Q: The site begins at the N-terminal methionine of the target, an acyltransferase or possibly one domain of it.

The target sequence is: MKVHGPTELSASTHLGRNVNFNGLRVNGTGTLRIGDNFHSGEDCLIVTQNHRYHGEALPYDANYDLLPVTVGDNVWFGSRVTVLGGVTIGEGAIVQAASCVVKDVPAGAIVGGHPASQFSERDMAHYERLKSEDRFH

The starting minibinder, 76 residues long, is: DIKKLRKDYKEILKNYKGKVSPFVLKSDKIIILETVVDGDEDLTDLFEDLKKLANKYGIDIIVFFASKKDMEKYLQ

Computed backbone of the complex, before any changes:
Amino acid sequence: MKVHGPTELSASTHLGRNVNFNGLRVNGTGTLRIGDNFHSGEDCLIVTQNHRYHGEALPYDANYDLLPVTVGDNVWFGSRVTVLGGVTIGEGAIVQAASCVVKDVPAGAIVGGHPASQFSERDMAHYERLKSEDRFH
Amino acid sequence: DIKKLRKDYKEILKNYKGKVSPFVLKSDKIIILETVVDGDEDLTDLFEDLKKLANKYGIDIIVFFASKKDMEKYLQ
Repeated sequence: MKVHGPTELSASTHLGRNVNFNGLRVNGTGTLRIGDNFHSGEDCLIVTQNHRYHGEALPYDANYDLLPVTVGDNVWFGSRVTVLGGVTIGEGAIVQAASCVVKDVPAGAIVGGHPASQFSERDMAHYERLKSEDRFH
Repeated sequence: DIKKLRKDYKEILKNYKGKVSPFVLKSDKIIILETVVDGDEDLTDLFEDLKKLANKYGIDIIVFFASKKDMEKYLQ
């Protein structure tokens, strides 16, 4: 794990190999899993819990709903990416800078916006070739 | 058992001289400040040791990783 900008991780964070953070904050104690060769830009946020708003107080009660996040291998986040709890981001996905991910991202998808939606995809033959040859940055 | 927790944390600090701040907040969370002296060091073992500590005592922790320069900004 390498860190090149302010990074805040929870004890429920599980990292693969060759993970690189230019700045990422985990908010919550829900499980976060990040695969191999992950790279983040600056000022990223991953949310792994919500206040319980269905409970006994307004605007929410003293409880939290834990909302795990899974990030596959070879994923790249641009700067200022936000990921909301309970999503799975497939291997090889690219999340454009300043995006807010609110739902699952397919493997190899390139997504952007708020809410993030797919606007492109990797050449999967090229991706699989590089992966099979262990060509990781 | 906070006394045992502090002892175990001190052992972790001995293994990571010059990289881990001794600053720890007493709560249901532990904030660990780190000074990165030479930049591109691998922090995997440190993070795993801190997670083992959290698991041993059934506590939630937050581990901060930042350069000395950035840490000084956060402490102001």

How do they meet?

A: Every structure and outcome here is a computed prediction, untested by experiment. The binder's Asp42, Leu43 and Thr44 hydrogen-bond to the backbone of that methionine, Met1. Its Phe47, on helix 2, rests against target Met1, Leu9, Thr13 and Leu15, while its strand 2 pairs with the target's backbone from Thr7 to Ala11.

Q: Explain what E41S, D60S and I61K do to binding.

A: They are predicted to enhance it, and this design becomes the parent for further substitutions. On strand 2, Lys61 forms a salt bridge with target Glu8. The backbone bond to target Ala11 passes from binder position 61 to 60, and the one to Leu9 from 63 to 62, suggesting that the strand slips by one residue. Loop position 41 stays marginal. No single substitution can take the credit.

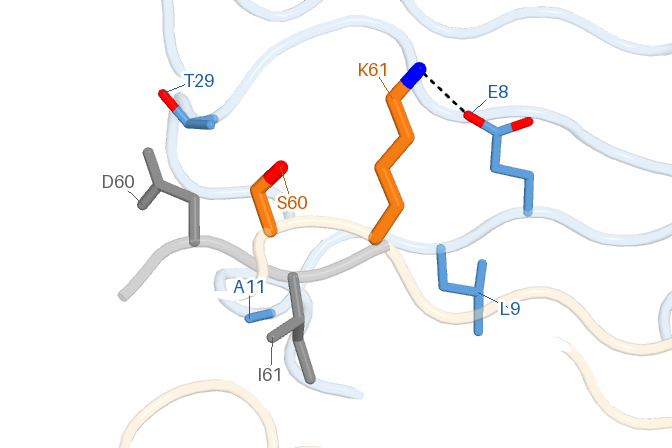
I61K and D60S, with old side chains in gray, new ones in orange, and target Glu8, Leu9, Ala11 and Thr29 in blue. Only one of the repeated predictions is pictured each time, with dashes for its possible hydrogen bonds; the discussion ignores those that don't recur across predictions.

Q: Is the design with Y9H, T35L and I59V expected to keep, gain or lose binding?

A: It is expected to gain binding, and becomes the parent. Binder positions 9, on helix 1, and 35, on strand 1, make no lasting target contact before or after, and loop position 59 only grazes target Ala11. Binder Val36 now meets target Val3, so the benefit may be indirect.

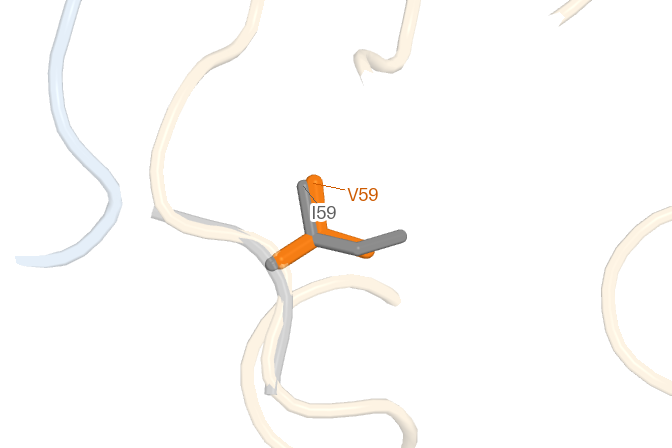
I59V, with no target residue near enough to draw.

Q: What's the likely effect of G39Y, L43F and K61W?

A: No real change is predicted, so the parent stays. Trp61 trades the salt bridge for packing against target Leu9, Ser10 and Val26 to Gly28. In the loop, Tyr39 leans on target His4 in place of a backbone hydrogen bond, and Phe43 keeps the backbone bond to Met1 but loses the packing there. Gains and losses may cancel.

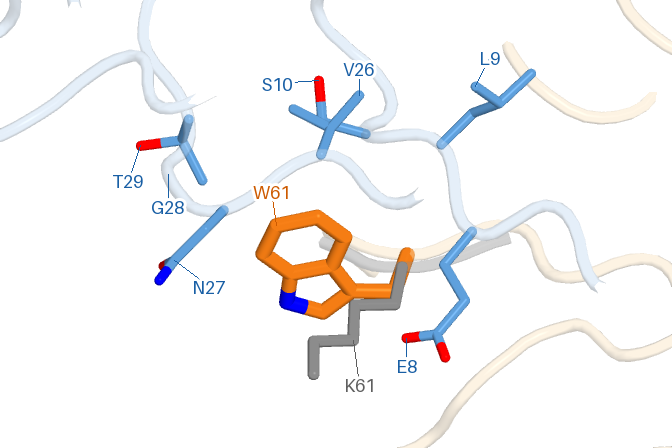
K61W with target Glu8 to Ser10 and Val26 to Thr29.

Q: Is the V63Q design a stronger or weaker binder than the parent?

A: Neither: it is modelled about on par, and is not kept. This strand residue still lies against target Glu8 and adds a hydrogen bond to the Thr7 backbone, which may only repay the cost of taking an amide out of water.

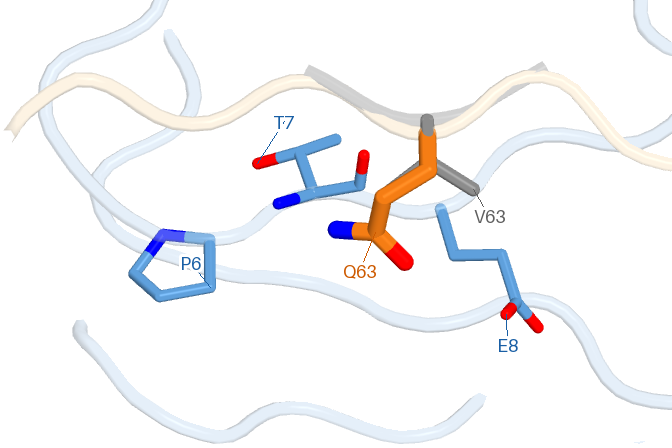
V63Q with target Pro6, Thr7 and Glu8.

Q: Tell me whether G39R, F64N and A66K affect binding.

A: They seem to: predicted binding weakens greatly. On strand 2, Phe64 covers target Met1 and Val3, whereas the small, polar Asn64 loses Met1, though its backbone still pairs with Thr7. Arg39 drops the backbone bond to target His4, which Lys66 touches as alanine does. Lost hydrophobic cover and lost glycine flexibility are both plausible causes.

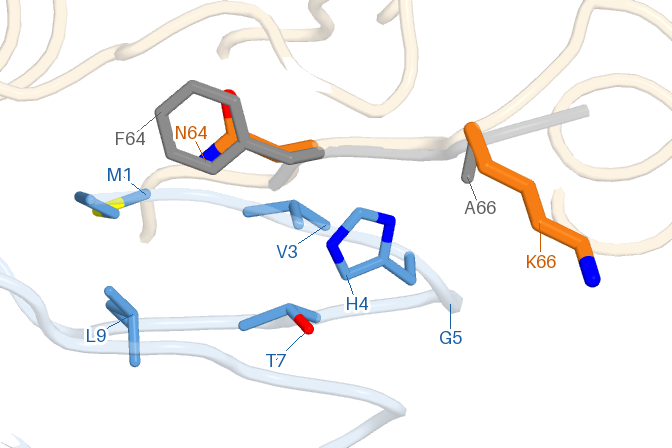
F64N and A66K with target Met1, Val3, His4 and Thr7.

Q: Explain what F47N does to binding.

A: It severely impairs predicted binding. Phe47 spans target Met1, Leu9, Thr13 and Leu15, but Asn47 reaches only Met1. As the sole substitution, it suggests that this largely nonpolar patch needs a big hydrophobic partner.

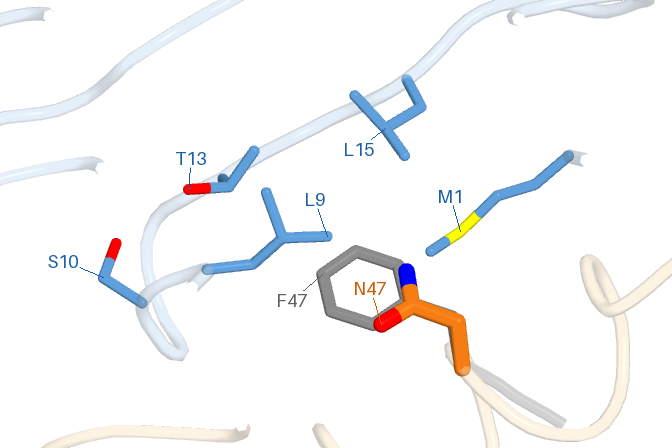
F47N with target Met1, Leu9, Thr13 and Leu15.

Q: Should the design with F47I, K61R and F64V keep, gain or lose binding?

A: It is expected to lose a great deal. Arg61 preserves the salt bridge to target Glu8, but Ile47 touches only Met1, and Val64 gives up Met1 while keeping Val3. Both replacements for phenylalanine are hydrophobic, so size and shape probably matter too.

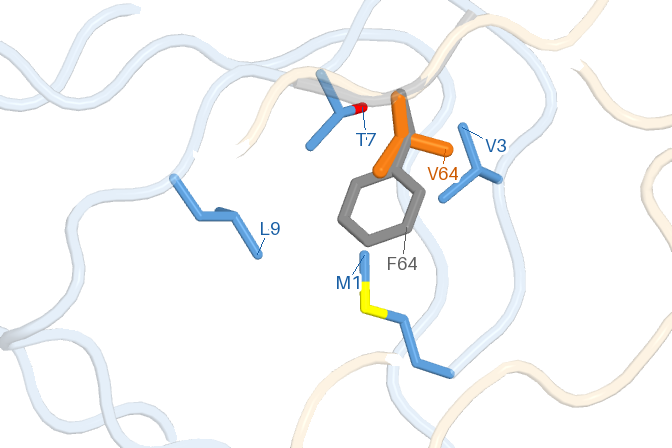
F64V with target Met1, Val3, Thr7 and Leu9.

Q: What's the likely effect of Y74K?

A: A loss in predicted binding. On helix 3, Tyr74 only brushes target Glu8, while Lys74 forms a salt bridge with it. That added contact doesn't explain the loss, though Glu8 already has a partner in binder Lys61 and may gain little from another.

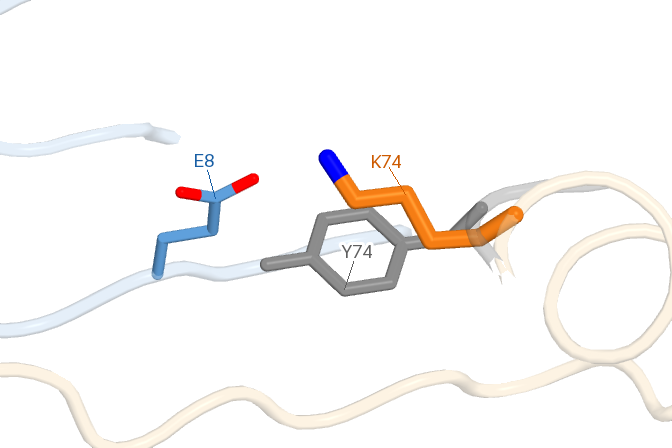
Y74K with target Glu8.

Q: Is the design with D42N, F47R and F65K stronger or weaker than the parent?

A: Far weaker in the prediction, which cannot place it reliably on the target. In the parent, Asp42 bonds to the backbone of target Met1, Phe47 covers the nonpolar patch, and Phe65 sits against Pro6. Putting charges in place of those rings is probably costly, but the new contacts are unknown.

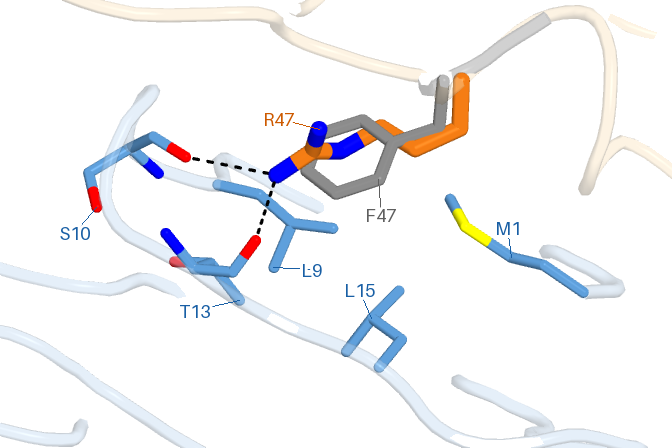
F47R with target Met1, Leu9, Thr13 and Leu15.

Q: Tell me whether A66S affects binding.

A: As modelled, it doesn't appear to, and the parent stays. This loop residue still touches target His4, and its new hydroxyl bonds to the backbone of His4 and Gly5. Those bonds may simply replace ones to water.

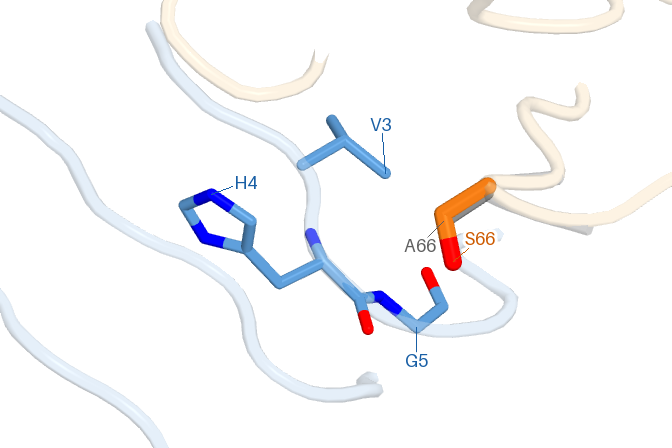
A66S with target Val3, His4 and Gly5.

Q: Explain what V36I, G39S and D70I do to binding.

A: They impair computed binding. Ser39 keeps the backbone bond to target His4, but loop residue Ile36 leaves target Val3, and Ile70, on helix 3, leaves Pro6. Binder Ser60 also loses its bond to target Ala11. Any of these losses could contribute.

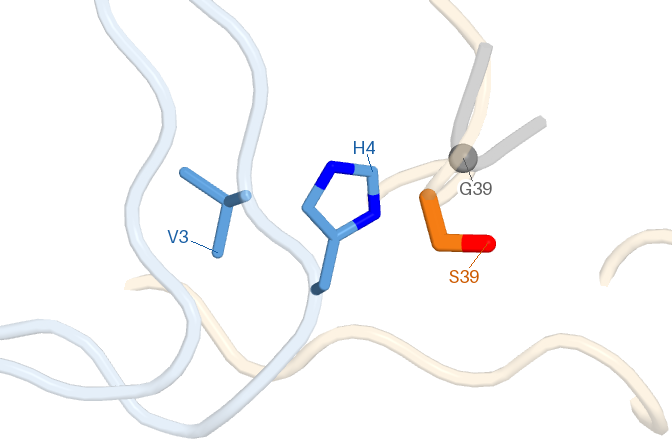
G39S with target Val3 and His4.

Q: Is the design with S41T, F47I and A66K expected to keep, gain or lose binding?

A: A large loss is expected. Ile47 reaches target Met1 and Leu9 but misses Thr13 and Leu15. Thr41 remains peripheral, and Lys66 adds contact with target Val3, while binder Val36, Gly39 and Ser60 lose contacts. The missing ring is a likely cause, though it is not isolated here.

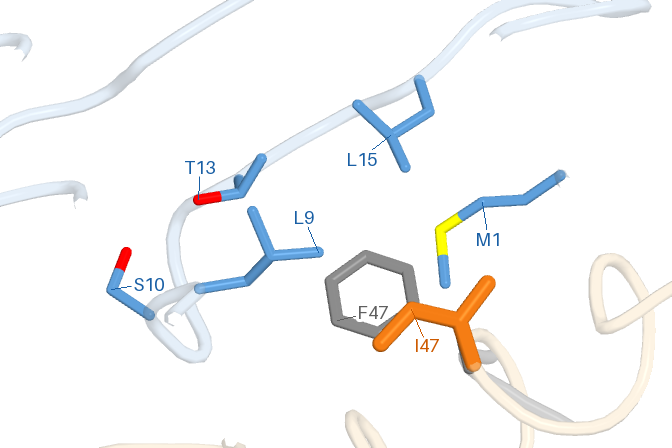
F47I with target Met1, Leu9, Thr13 and Leu15.

Q: What's the likely effect of D38N?

A: A predicted gain in binding, making this design the parent. Neither side chain holds a lasting contact with the target, so contacts don't explain it. Removing a charge from this acidic binder loop might ease repulsion within it.

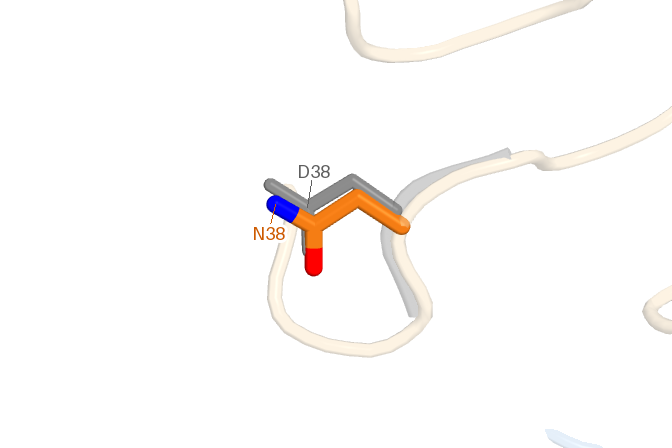
D38N, with no target residue near enough to draw.

Q: Is the design with F47V, I62S and F65G stronger or weaker than the parent?

A: Much weaker, as computed. Val47 retains only target Met1, and Gly65 has no side chain to lay against Pro6. Ser62 keeps the backbone pairing with target Leu9, although serine and glycine may make strand 2 less stable. New contacts elsewhere, including binder Phe64 with target Leu9, apparently fail to compensate.

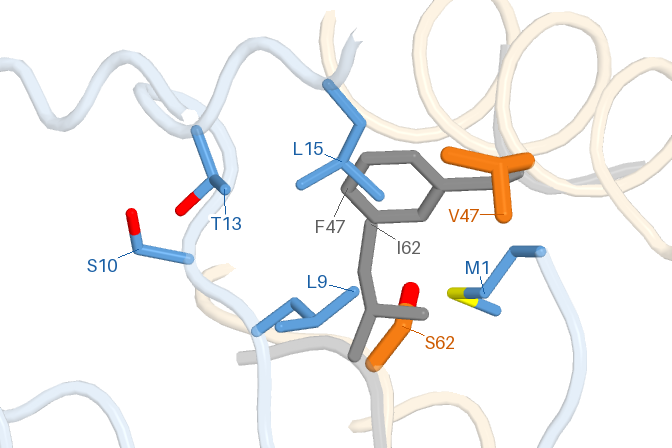
F47V and I62S with target Met1, Leu9, Thr13 and Leu15.

Q: Tell me whether D42E, A54L and D70K affect binding.

A: They seem to: modelled binding weakens sharply. Glu42 keeps the bond to target Met1 and adds packing, and Leu54, on helix 2, makes fuller contact with Ala11. Lys70 exchanges target Pro6 for a bond to the His4 backbone, and binder Val36 loses target Val3. These mixed changes don't readily explain so large a drop.

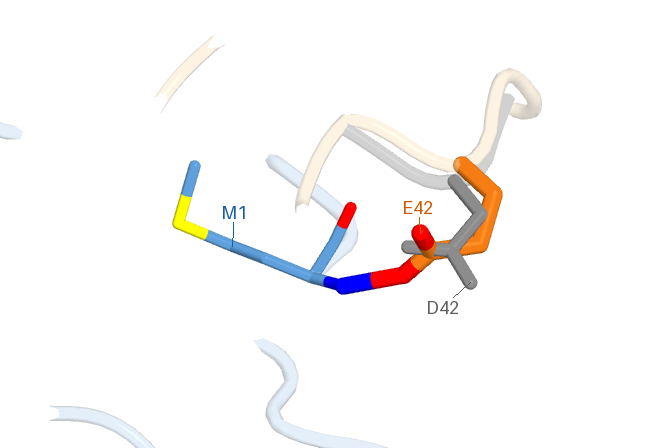
D42E with target Met1.

Q: Explain what F47T, I62V and F64M do to binding.

A: They are predicted to impair it greatly. Val62 and Met64 preserve their positions' strand contacts, but Thr47 loses target Leu9, Thr13 and Leu15. Binder Leu43 and Lys51 also lose packing against target Met1 and Ala11, respectively. Position 47 is again the likeliest cause.

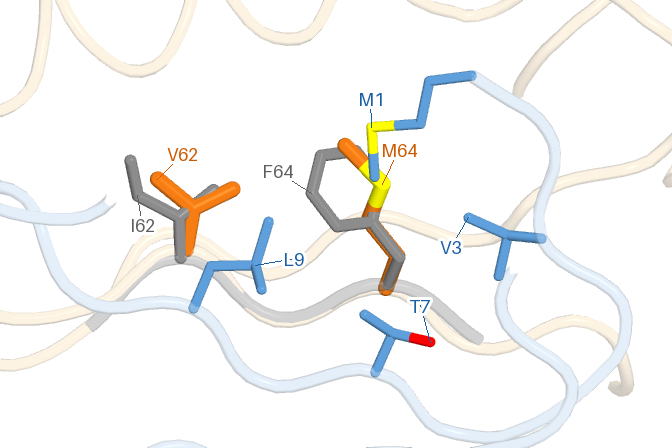
F64M and I62V with target Met1, Val3, Thr7 and Leu9.

Q: Which design is best overall?

A: The one carrying Y9H, T35L, D38N, E41S, I59V, D60S and I61K. It is predicted to bind far better than the start, with a confidently modelled interface.

Its sequence is: DIKKLRKDHKEILKNYKGKVSPFVLKSDKIIILELVVNGDSDLTDLFEDLKKLANKYGVSKIVFFASKKDMEKYLQ

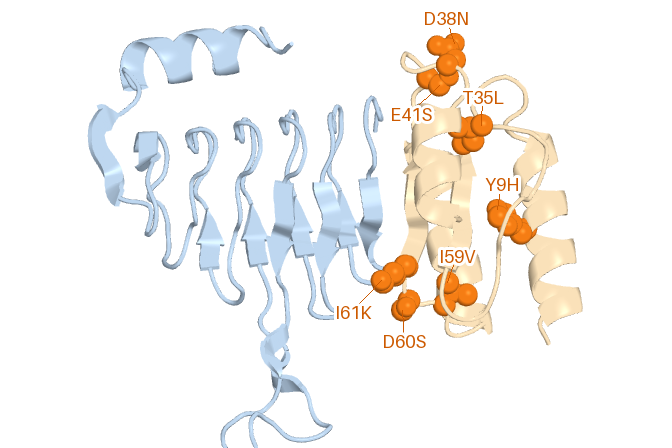
The final complex, with the target in pale blue, the binder in pale orange, and side chains that differ from the start as orange spheres.

Q: What does this target want from a binder?

A: The predictions favor phenylalanine at binder position 47, covering target Met1, Leu9, Thr13 and Leu15. Every design that replaces it fares far worse. They also favor a strand paired with target Thr7 and Leu9, carrying Phe64 against Met1 and Val3, and Phe65 against Pro6, though neither ring is changed alone. At binder position 61, lysine suits target Glu8, while a design with tryptophan does about as well.

Around this core, the favored design holds the target's Met1 backbone with residues 42 to 44, sets Val36 against target Val3 and Asp70 against Pro6, and has neutral asparagine at 38. The predictions argue against smaller or polar replacements for the interface phenylalanines, against lysine at 74, and against assuming that an extra hydrogen bond or salt bridge will help.